Nanobody mutations against a Clostridium immunity protein

The starting design is a 124-residue nanobody that sits against strands and loops of its target, an Immunity protein 40 domain-containing protein from Clostridium.

Target sequence, possibly one domain of the protein: MSIHCRINLPDNFPKELIDISKSLKNIGVLELAWNKENSIKVIDFLNENNYLILGGDVYKVIDGELNSTCDSWYFSGDKFKSSQELLYESRNRAIEYINKYHKMNGQDYYYSIVFILSK

Starting nanobody: EVQLVESGGGVVQPGRSLRLSCAASGFTIYIYVMHWVRQAPGKGLEWIGNIDYQENTNYNPSLKSLVTISRDDSTNTLYLQMNSLRAEDTAIYYCARSYPIRNSGPNLEGMDSWGKGTLVTVSS

Backbone model:
């Protein structure tokens, strides 16, 4: 069976975080998503490895399957100029969004994450 | 203040090549999706292509063989190389940015900042 997934994960990305993800392949998206707790672990791992967190999409679990909510967040880096500022603020923006979303909407949601290596 | 300033337009003969530049200021272009869009006289906006945060390029299929988009992150500048220019390529050329969250395709409504454009006239 093909496990062909067009996800640009770092080579050292923890296998356990892949194992607990949900694939978005069933809706035509070649990405992974995580629940609130594990999405924060993913964000922290990426950020510690110098990845900026550019944003993400929110999916709802209905009958065991991910469905798009059309909700998303993005990081606006216009205010921040140094790599350190961008790294710090992009992580904080993502975590604030996910925590707020979870608090307002509950546990049935998964989050995909868009990231890029900081330059 | 976010600004995009296009340059390099002018009058060129059919069959020639032209390189347009888009100087970005007030933001770091490599964390966004950067687009080129054009508007021919009396016509609507036509998406040319983009370069995303991972340096993947996507092109309008009708223009794919004629254009190349690149960017220089050290100078914060986006480029459009156009080859084999035709009279129908006469247009105002705009650069624009969008966020990388799945609104990075040809949909113009996802573009939150635009330049003023640069005129390219292809005249024999």
């Amino acid at each position: 069976m093909s496990i062909h997934c067009r996800i640009n994960l770092p080579d050292n990305f923890p296998k356990e975080l892949i194992d607990i993800s949900k694939s978005l392949k069933n809706i035509g998206v070649l990405e992974l998503a995580w629940n609130k707790e594990n999405s924060i672990k993913v964000i922290d791992f990426l950020n510690e490895n110098n990845y900026l967190i550019l944003g993400g999409d929110v999916y709802k679990v209905i009958d065991g399957e991910l469905n798009s909510t059309c909700d998303s967040w993005y990081f606006s880096g216009d205010k921040f100029k140094s790599s350190q500022e961008l790294l710090y603020e992009s992580r904080n923006r993502a975590i604030e969004y996910i925590n707020k979303y979870h608090k307002m909407n509950g546990q049935d949601y998964y989050y995909s994450i868009v990231f890029i290596l900081s330059k | 203040e976010v600004q995009l300033v296009e340059s390099g337009g002018g009058v060129v003969q059919p069959g020639r090549s032209l390189r347009l530049s888009c100087a970005a200021s007030g933001f770091t272009i490599y964390i966004y999706v950067m687009h080129w869009v054009r508007q021919a006289p009396g016509k609507g906006l036509e998406w040319i292509g983009n370069i995303d945060y991972q340096e993947n390029t996507n092109y309008n299929p009708s223009l794919k063989s004629l254009v190349t988009i690149s960017r220089d992150d050290s100078t914060n500048t986006l480029y459009l190389q156009m080859n084999s220019l035709r009279a129908e390529d006469t247009a105002i050329y705009y650069c624009a940015r969008s966020y990388p969250i799945r609104n990075s395709g040809p949909n113009l409504e996802g573009m939150d900042s635009w330049g003023k454009g640069t005129l390219v006239t292809v005249s024999s």

All structures and outcomes here are computed, reflecting predicted interface quality with no experiment behind them. Numbering is sequential along each chain, without an antibody scheme.

The nanobody's Tyr53 and Pro100 rest on target Leu54 and Val114, and its Tyr99 lies against target Tyr74 and Ser76. Binder Val2, Tyr32 and Arg97 gather around target Asp78, with Arg97 forming a salt bridge. Target Lys119 meets binder Tyr30 and pairs with binder Glu55 and Asp73, although the like charge of binder Arg71 is nearby. Each variant is compared with the template, the best design so far.

1. What happens on mutating Tyr53 to Phe in CDR2? The variant ranks about the same, and the template stays. Phe keeps the contacts with target Leu54, Val114 and Ile116 and adds Ile7. This nonpolar patch appears to use the ring and have little need for the hydroxyl.

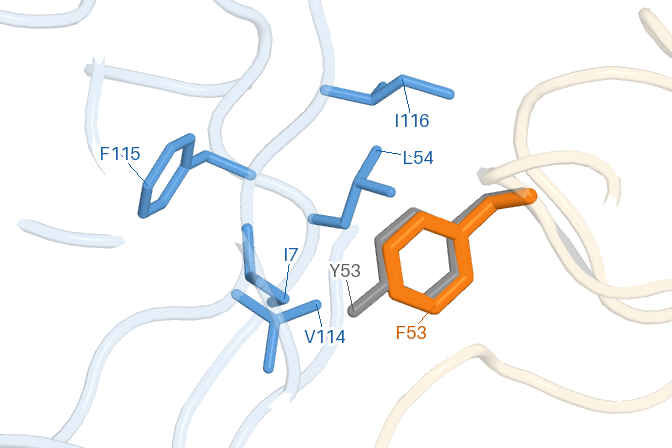
Tyr53 to Phe, with the old side chain gray, the new one orange, and target Ile7, Leu54, Val114 and Ile116 blue. Dashes in these pictures mark polar contacts in a single prediction; the text counts only contacts that most of the models share.

2. How does Thr28 to Tyr in CDR1 fare? It brings a predicted gain and becomes the template. Thr only grazes target Leu86, whereas Tyr lies against Phe80 and Leu86 and hydrogen-bonds to the backbone of Lys81. The larger side chain probably reaches a hydrophobic surface that Thr leaves mostly uncovered.

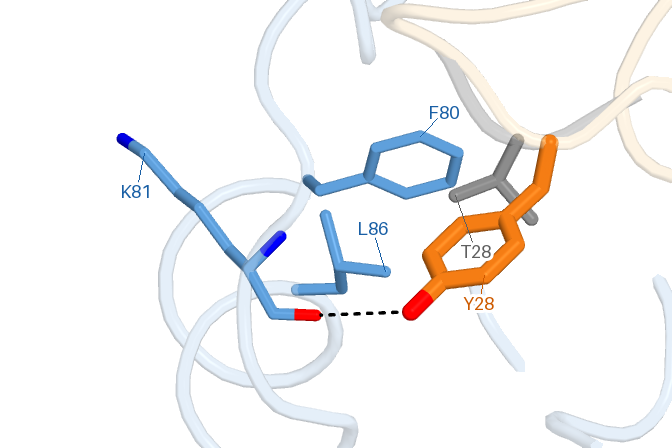
Thr28 to Tyr beside target Phe80, Lys81 and Leu86.

3. What follows from Met34 to Leu in CDR1? The calculation favors it, and Leu34 joins Tyr28 in the template. Neither residue has a lasting contact with the target, so contacts do not explain the gain. This position usually faces the nanobody core, where Leu may support the loop better.

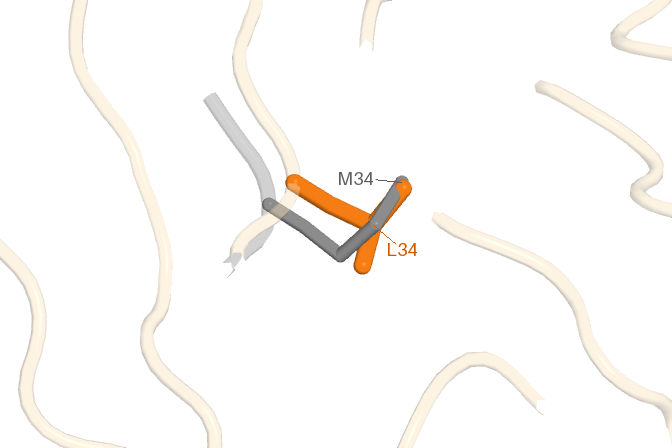
Met34 to Leu, with no target residue close enough to draw.

4. How does Tyr30 to Thr in CDR1 compare? It ranks far worse and is dropped. In the template, Tyr30 rests against target Leu52, Ile116 and Lys119 and hydrogen-bonds to the Lys119 backbone. The variant cannot be placed reliably on the target, which suggests that the short Thr fails to replace an anchoring ring.

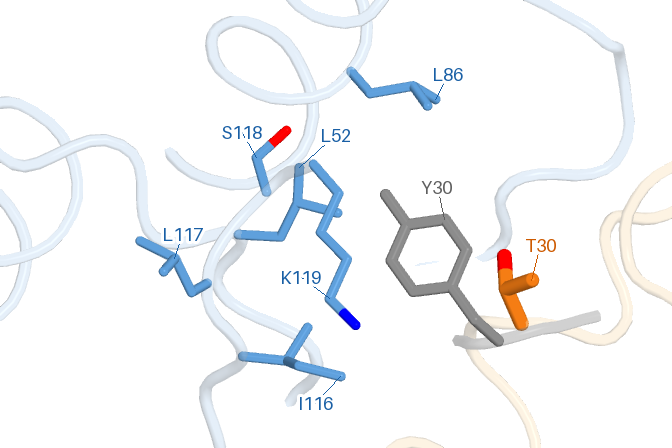
Tyr30 to Thr near target Leu52, Ile116 and Lys119.

5. What is the effect of Ile101 to Tyr in CDR3? It is expected to hurt, so Ile stays. Ile fits against target Gly55 and Val114, while Tyr gives up both for Tyr74. A compact, branched side chain may suit this strand surface better than a long aromatic one.

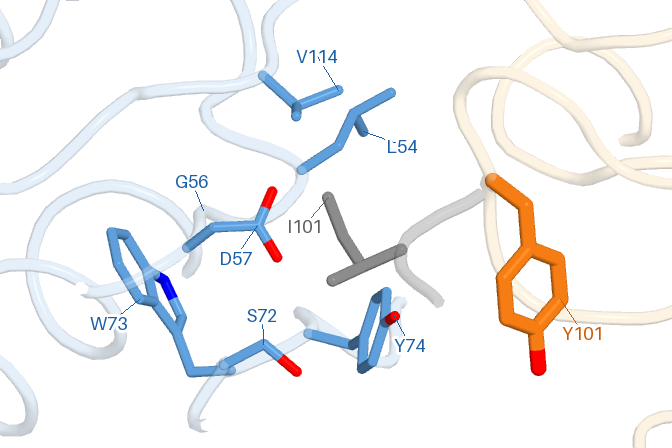
Ile101 to Tyr among target Leu54, Gly56, Tyr74 and Val114.

6. Where does Phe27 to Arg in CDR1 leave the design? The predicted loss is large, and Phe is retained. Phe27 only brushes target Asp78, yet the variant has no dependable docked arrangement. So slight a contact does not account for the result. The ring may brace CDR1 from within, a role that a flexible, charged Arg would fill poorly.

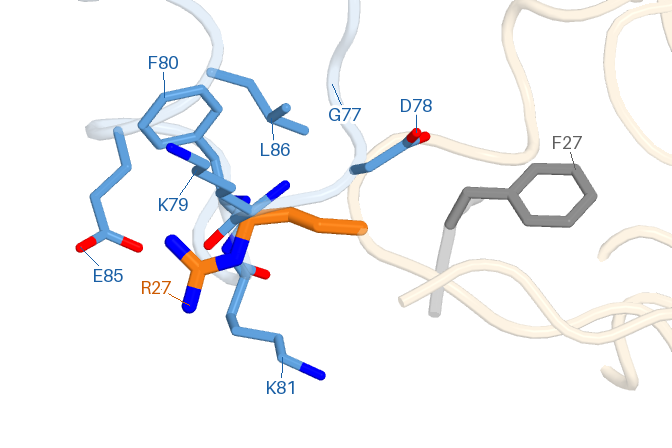
Phe27 to Arg, laid onto the earlier design's pose, near target Asp78, Lys79 and Phe80.

7. What does Arg102 to Phe in CDR3 do? The ranking is essentially unchanged, and the template keeps Arg. A glancing contact with target Asp57 gives way to an equally faint one with Ser72. Neither the charge nor the ring seems to find a substantial partner.

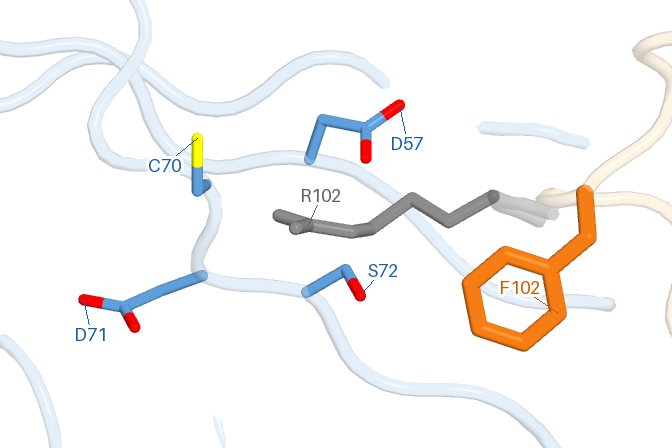
Arg102 to Phe near target Asp57 and Ser72.

8. How does the calculation treat Ser104 to Gly in CDR3? It shows no clear preference, so Ser remains. Neither residue engages the target steadily. Binder Pro100 picks up a contact with target Val114 relative to the template, with no evident benefit.

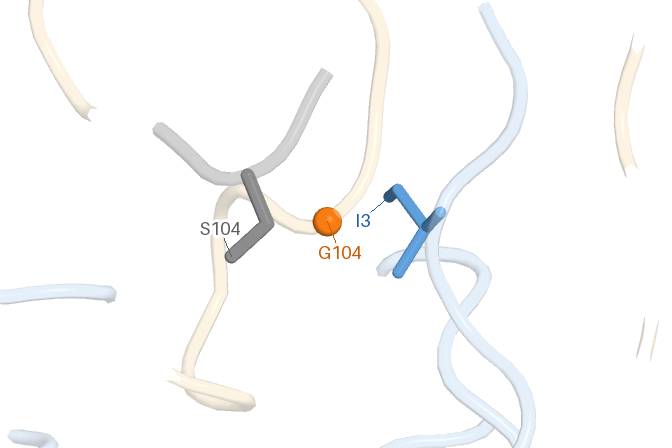
Ser104 to Gly near target Ile3.

9. What comes of Ile101 to Gly? The variant is expected to be a much weaker binder and is set aside. The fit against target Gly55 and Val114 dwindles to a faint touch on Val114, and the nanobody shifts. Binder Val2 loses its contact with target Asp78, while binder Tyr28 and Tyr32 lose their hydrogen bonds to target Lys81 and Asp78. New contacts from binder Tyr28, Pro100 and Arg102 to target Lys79, Val114 and Asp57, respectively, do not compensate. Ile101 probably helps seat the whole interface.

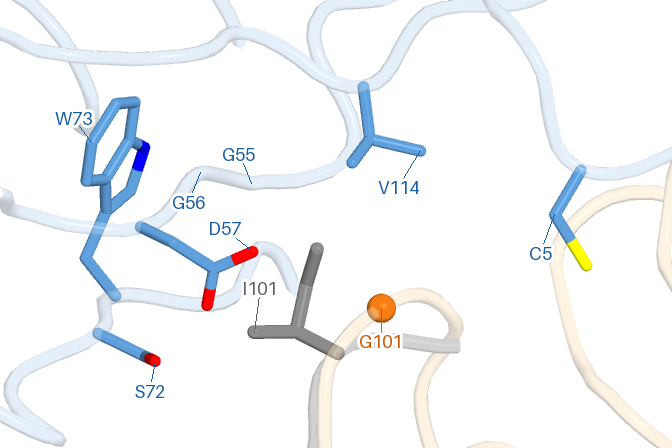
Ile101 to Gly beside target Gly55, Asp57 and Val114.

10. How does Pro106 to Phe in CDR3 rank? It comes out about level with the template and is not adopted. Like Pro, Phe makes no persistent target contact, so its added hydrophobic surface apparently goes unused. Binder Pro100 again gains a contact with target Val114.

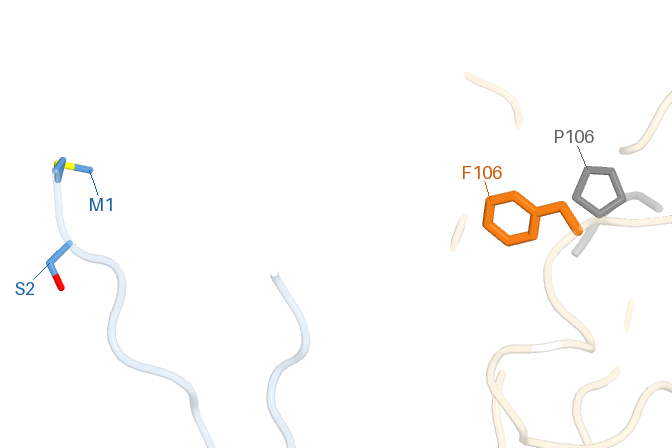
Pro106 to Phe near target Met1 and Ser2.

11. What is predicted for Arg102 to Asn? There is no appreciable gain or loss, and Arg stays. Arg skims target Asp57, and Asn skims both Asp57 and Ser72. With charged, aromatic and neutral polar residues ranking alike, this position seems to contribute little in this template.

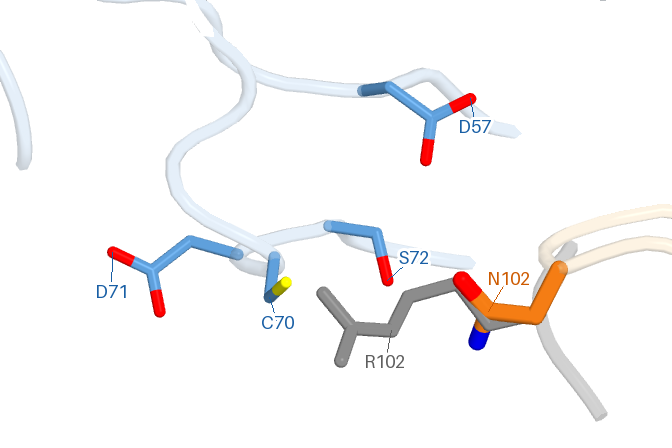
Arg102 to Asn beside target Asp57 and Ser72.

12. What results from Gly105 to Glu in CDR3? The mutation is expected to be neutral and is not carried forward. Neither Gly nor Glu holds a contact with the target, so the new charge presumably faces solvent.

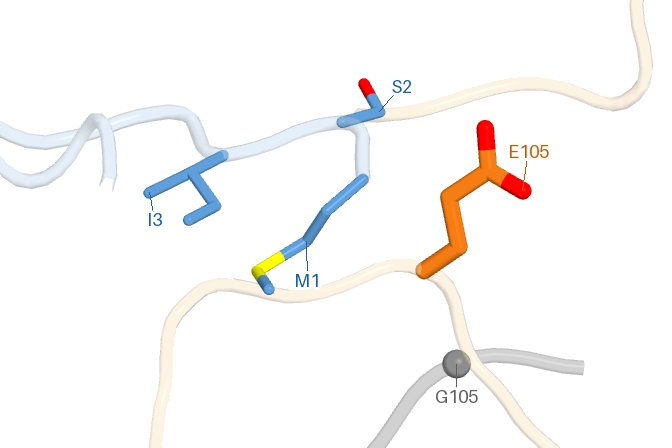
Gly105 to Glu near target Met1, Ser2 and Ile3.

13. How does the design respond to Tyr30 to Asp? This variant is strongly disfavored by the calculation, and Tyr remains. Where Tyr spans target Leu52, Ile116 and Lys119, Asp yields no trustworthy placement of the nanobody. An acid could in principle pair with Lys119, but Asp, like Thr, is short and polar. Both results point to a need for the reach and nonpolar surface of Tyr.

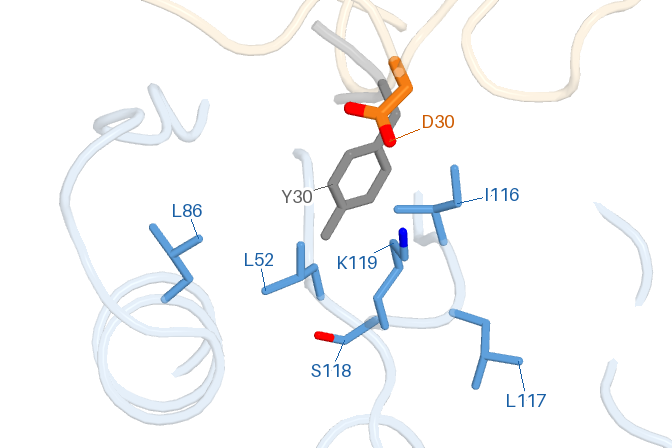
Tyr30 to Asp beside target Leu52, Ile116 and Lys119.

14. What happens with Tyr99 to His in CDR3? It ranks better and becomes the template. Tyr lies against target Tyr74 and Ser76, whereas His contacts Leu54 and Tyr74 and hydrogen-bonds to the backbone of Phe75. Elsewhere, binder Ile31 now meets target Leu52, and binder Tyr32 settles against target Ser76 and hydrogen-bonds to its backbone. The smaller polar ring may satisfy an exposed backbone group on the strand while letting CDR1 sit closer.

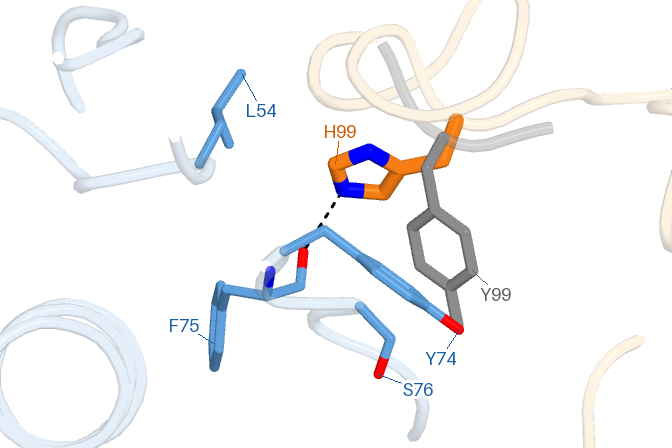
Tyr99 to His among target Leu54, Tyr74, Phe75 and Ser76.

15. With His99 in place, how does Ile101 to Tyr fare? It gives a large predicted loss, and the template is kept. Ile now contacts target Gly55, Tyr74 and Val114. Tyr keeps these and adds Gly56, and binder Arg102 gains a hydrogen bond to target Tyr74. However, binder His99 loses target Leu54, and binder Val2 loses target Asp78. Tyr is disfavored in both templates, plausibly because its bulk cannot be accommodated without giving up other contacts.

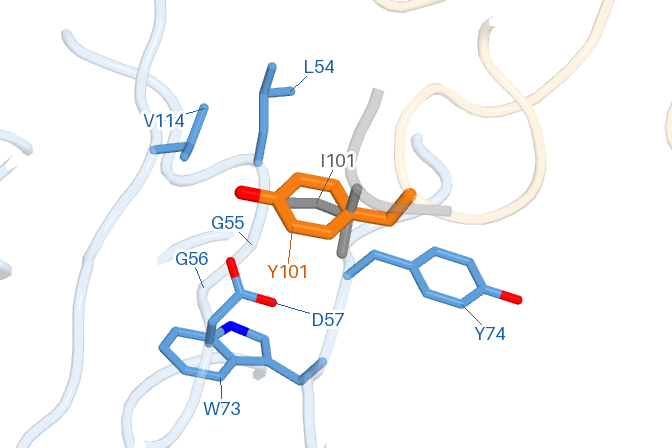
Ile101 to Tyr beside target Leu54, Gly55, Gly56, Tyr74 and Val114.

The best design overall is variant 14, which combines Thr28 to Tyr, Met34 to Leu and Tyr99 to His. It ranks far better than the start, and its interface is predicted with moderate confidence.

Final nanobody: EVQLVESGGGVVQPGRSLRLSCAASGFYIYIYVLHWVRQAPGKGLEWIGNIDYQENTNYNPSLKSLVTISRDDSTNTLYLQMNSLRAEDTAIYYCARSHPIRNSGPNLEGMDSWGKGTLVTVSS

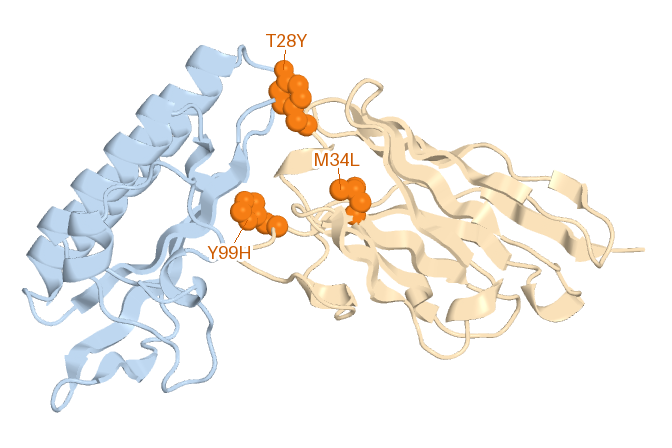
The final complex, with the target pale blue, the binder pale orange and the side chains that differ from the start as orange spheres.

Against this target, the predictions favor side chains that cover nonpolar patches while hydrogen-bonding to nearby backbone. Binder Tyr28 does so at target Phe80, Leu86 and Lys81, binder Tyr30 at target Leu52, Ile116 and Lys119, and binder His99 at target Leu54, Tyr74 and Phe75. They also favor a medium-sized, branched Ile at binder position 101 and accept either Tyr or Phe at 53. Leu34 and Phe27 are preferred despite little or no target contact, perhaps as support for CDR1. The modelled salt bridges to target Asp78 and Lys119 persist, though no variant tests them.

The calculations argue against short polar residues at binder position 30, Arg at 27, and either Gly or a bulky Tyr at 101. The mutations tried at 102, 104, 105 and 106 make little predicted difference, so that stretch of CDR3 appears tolerant, while the fit of CDR1 and of positions 99 and 101 appears to matter most.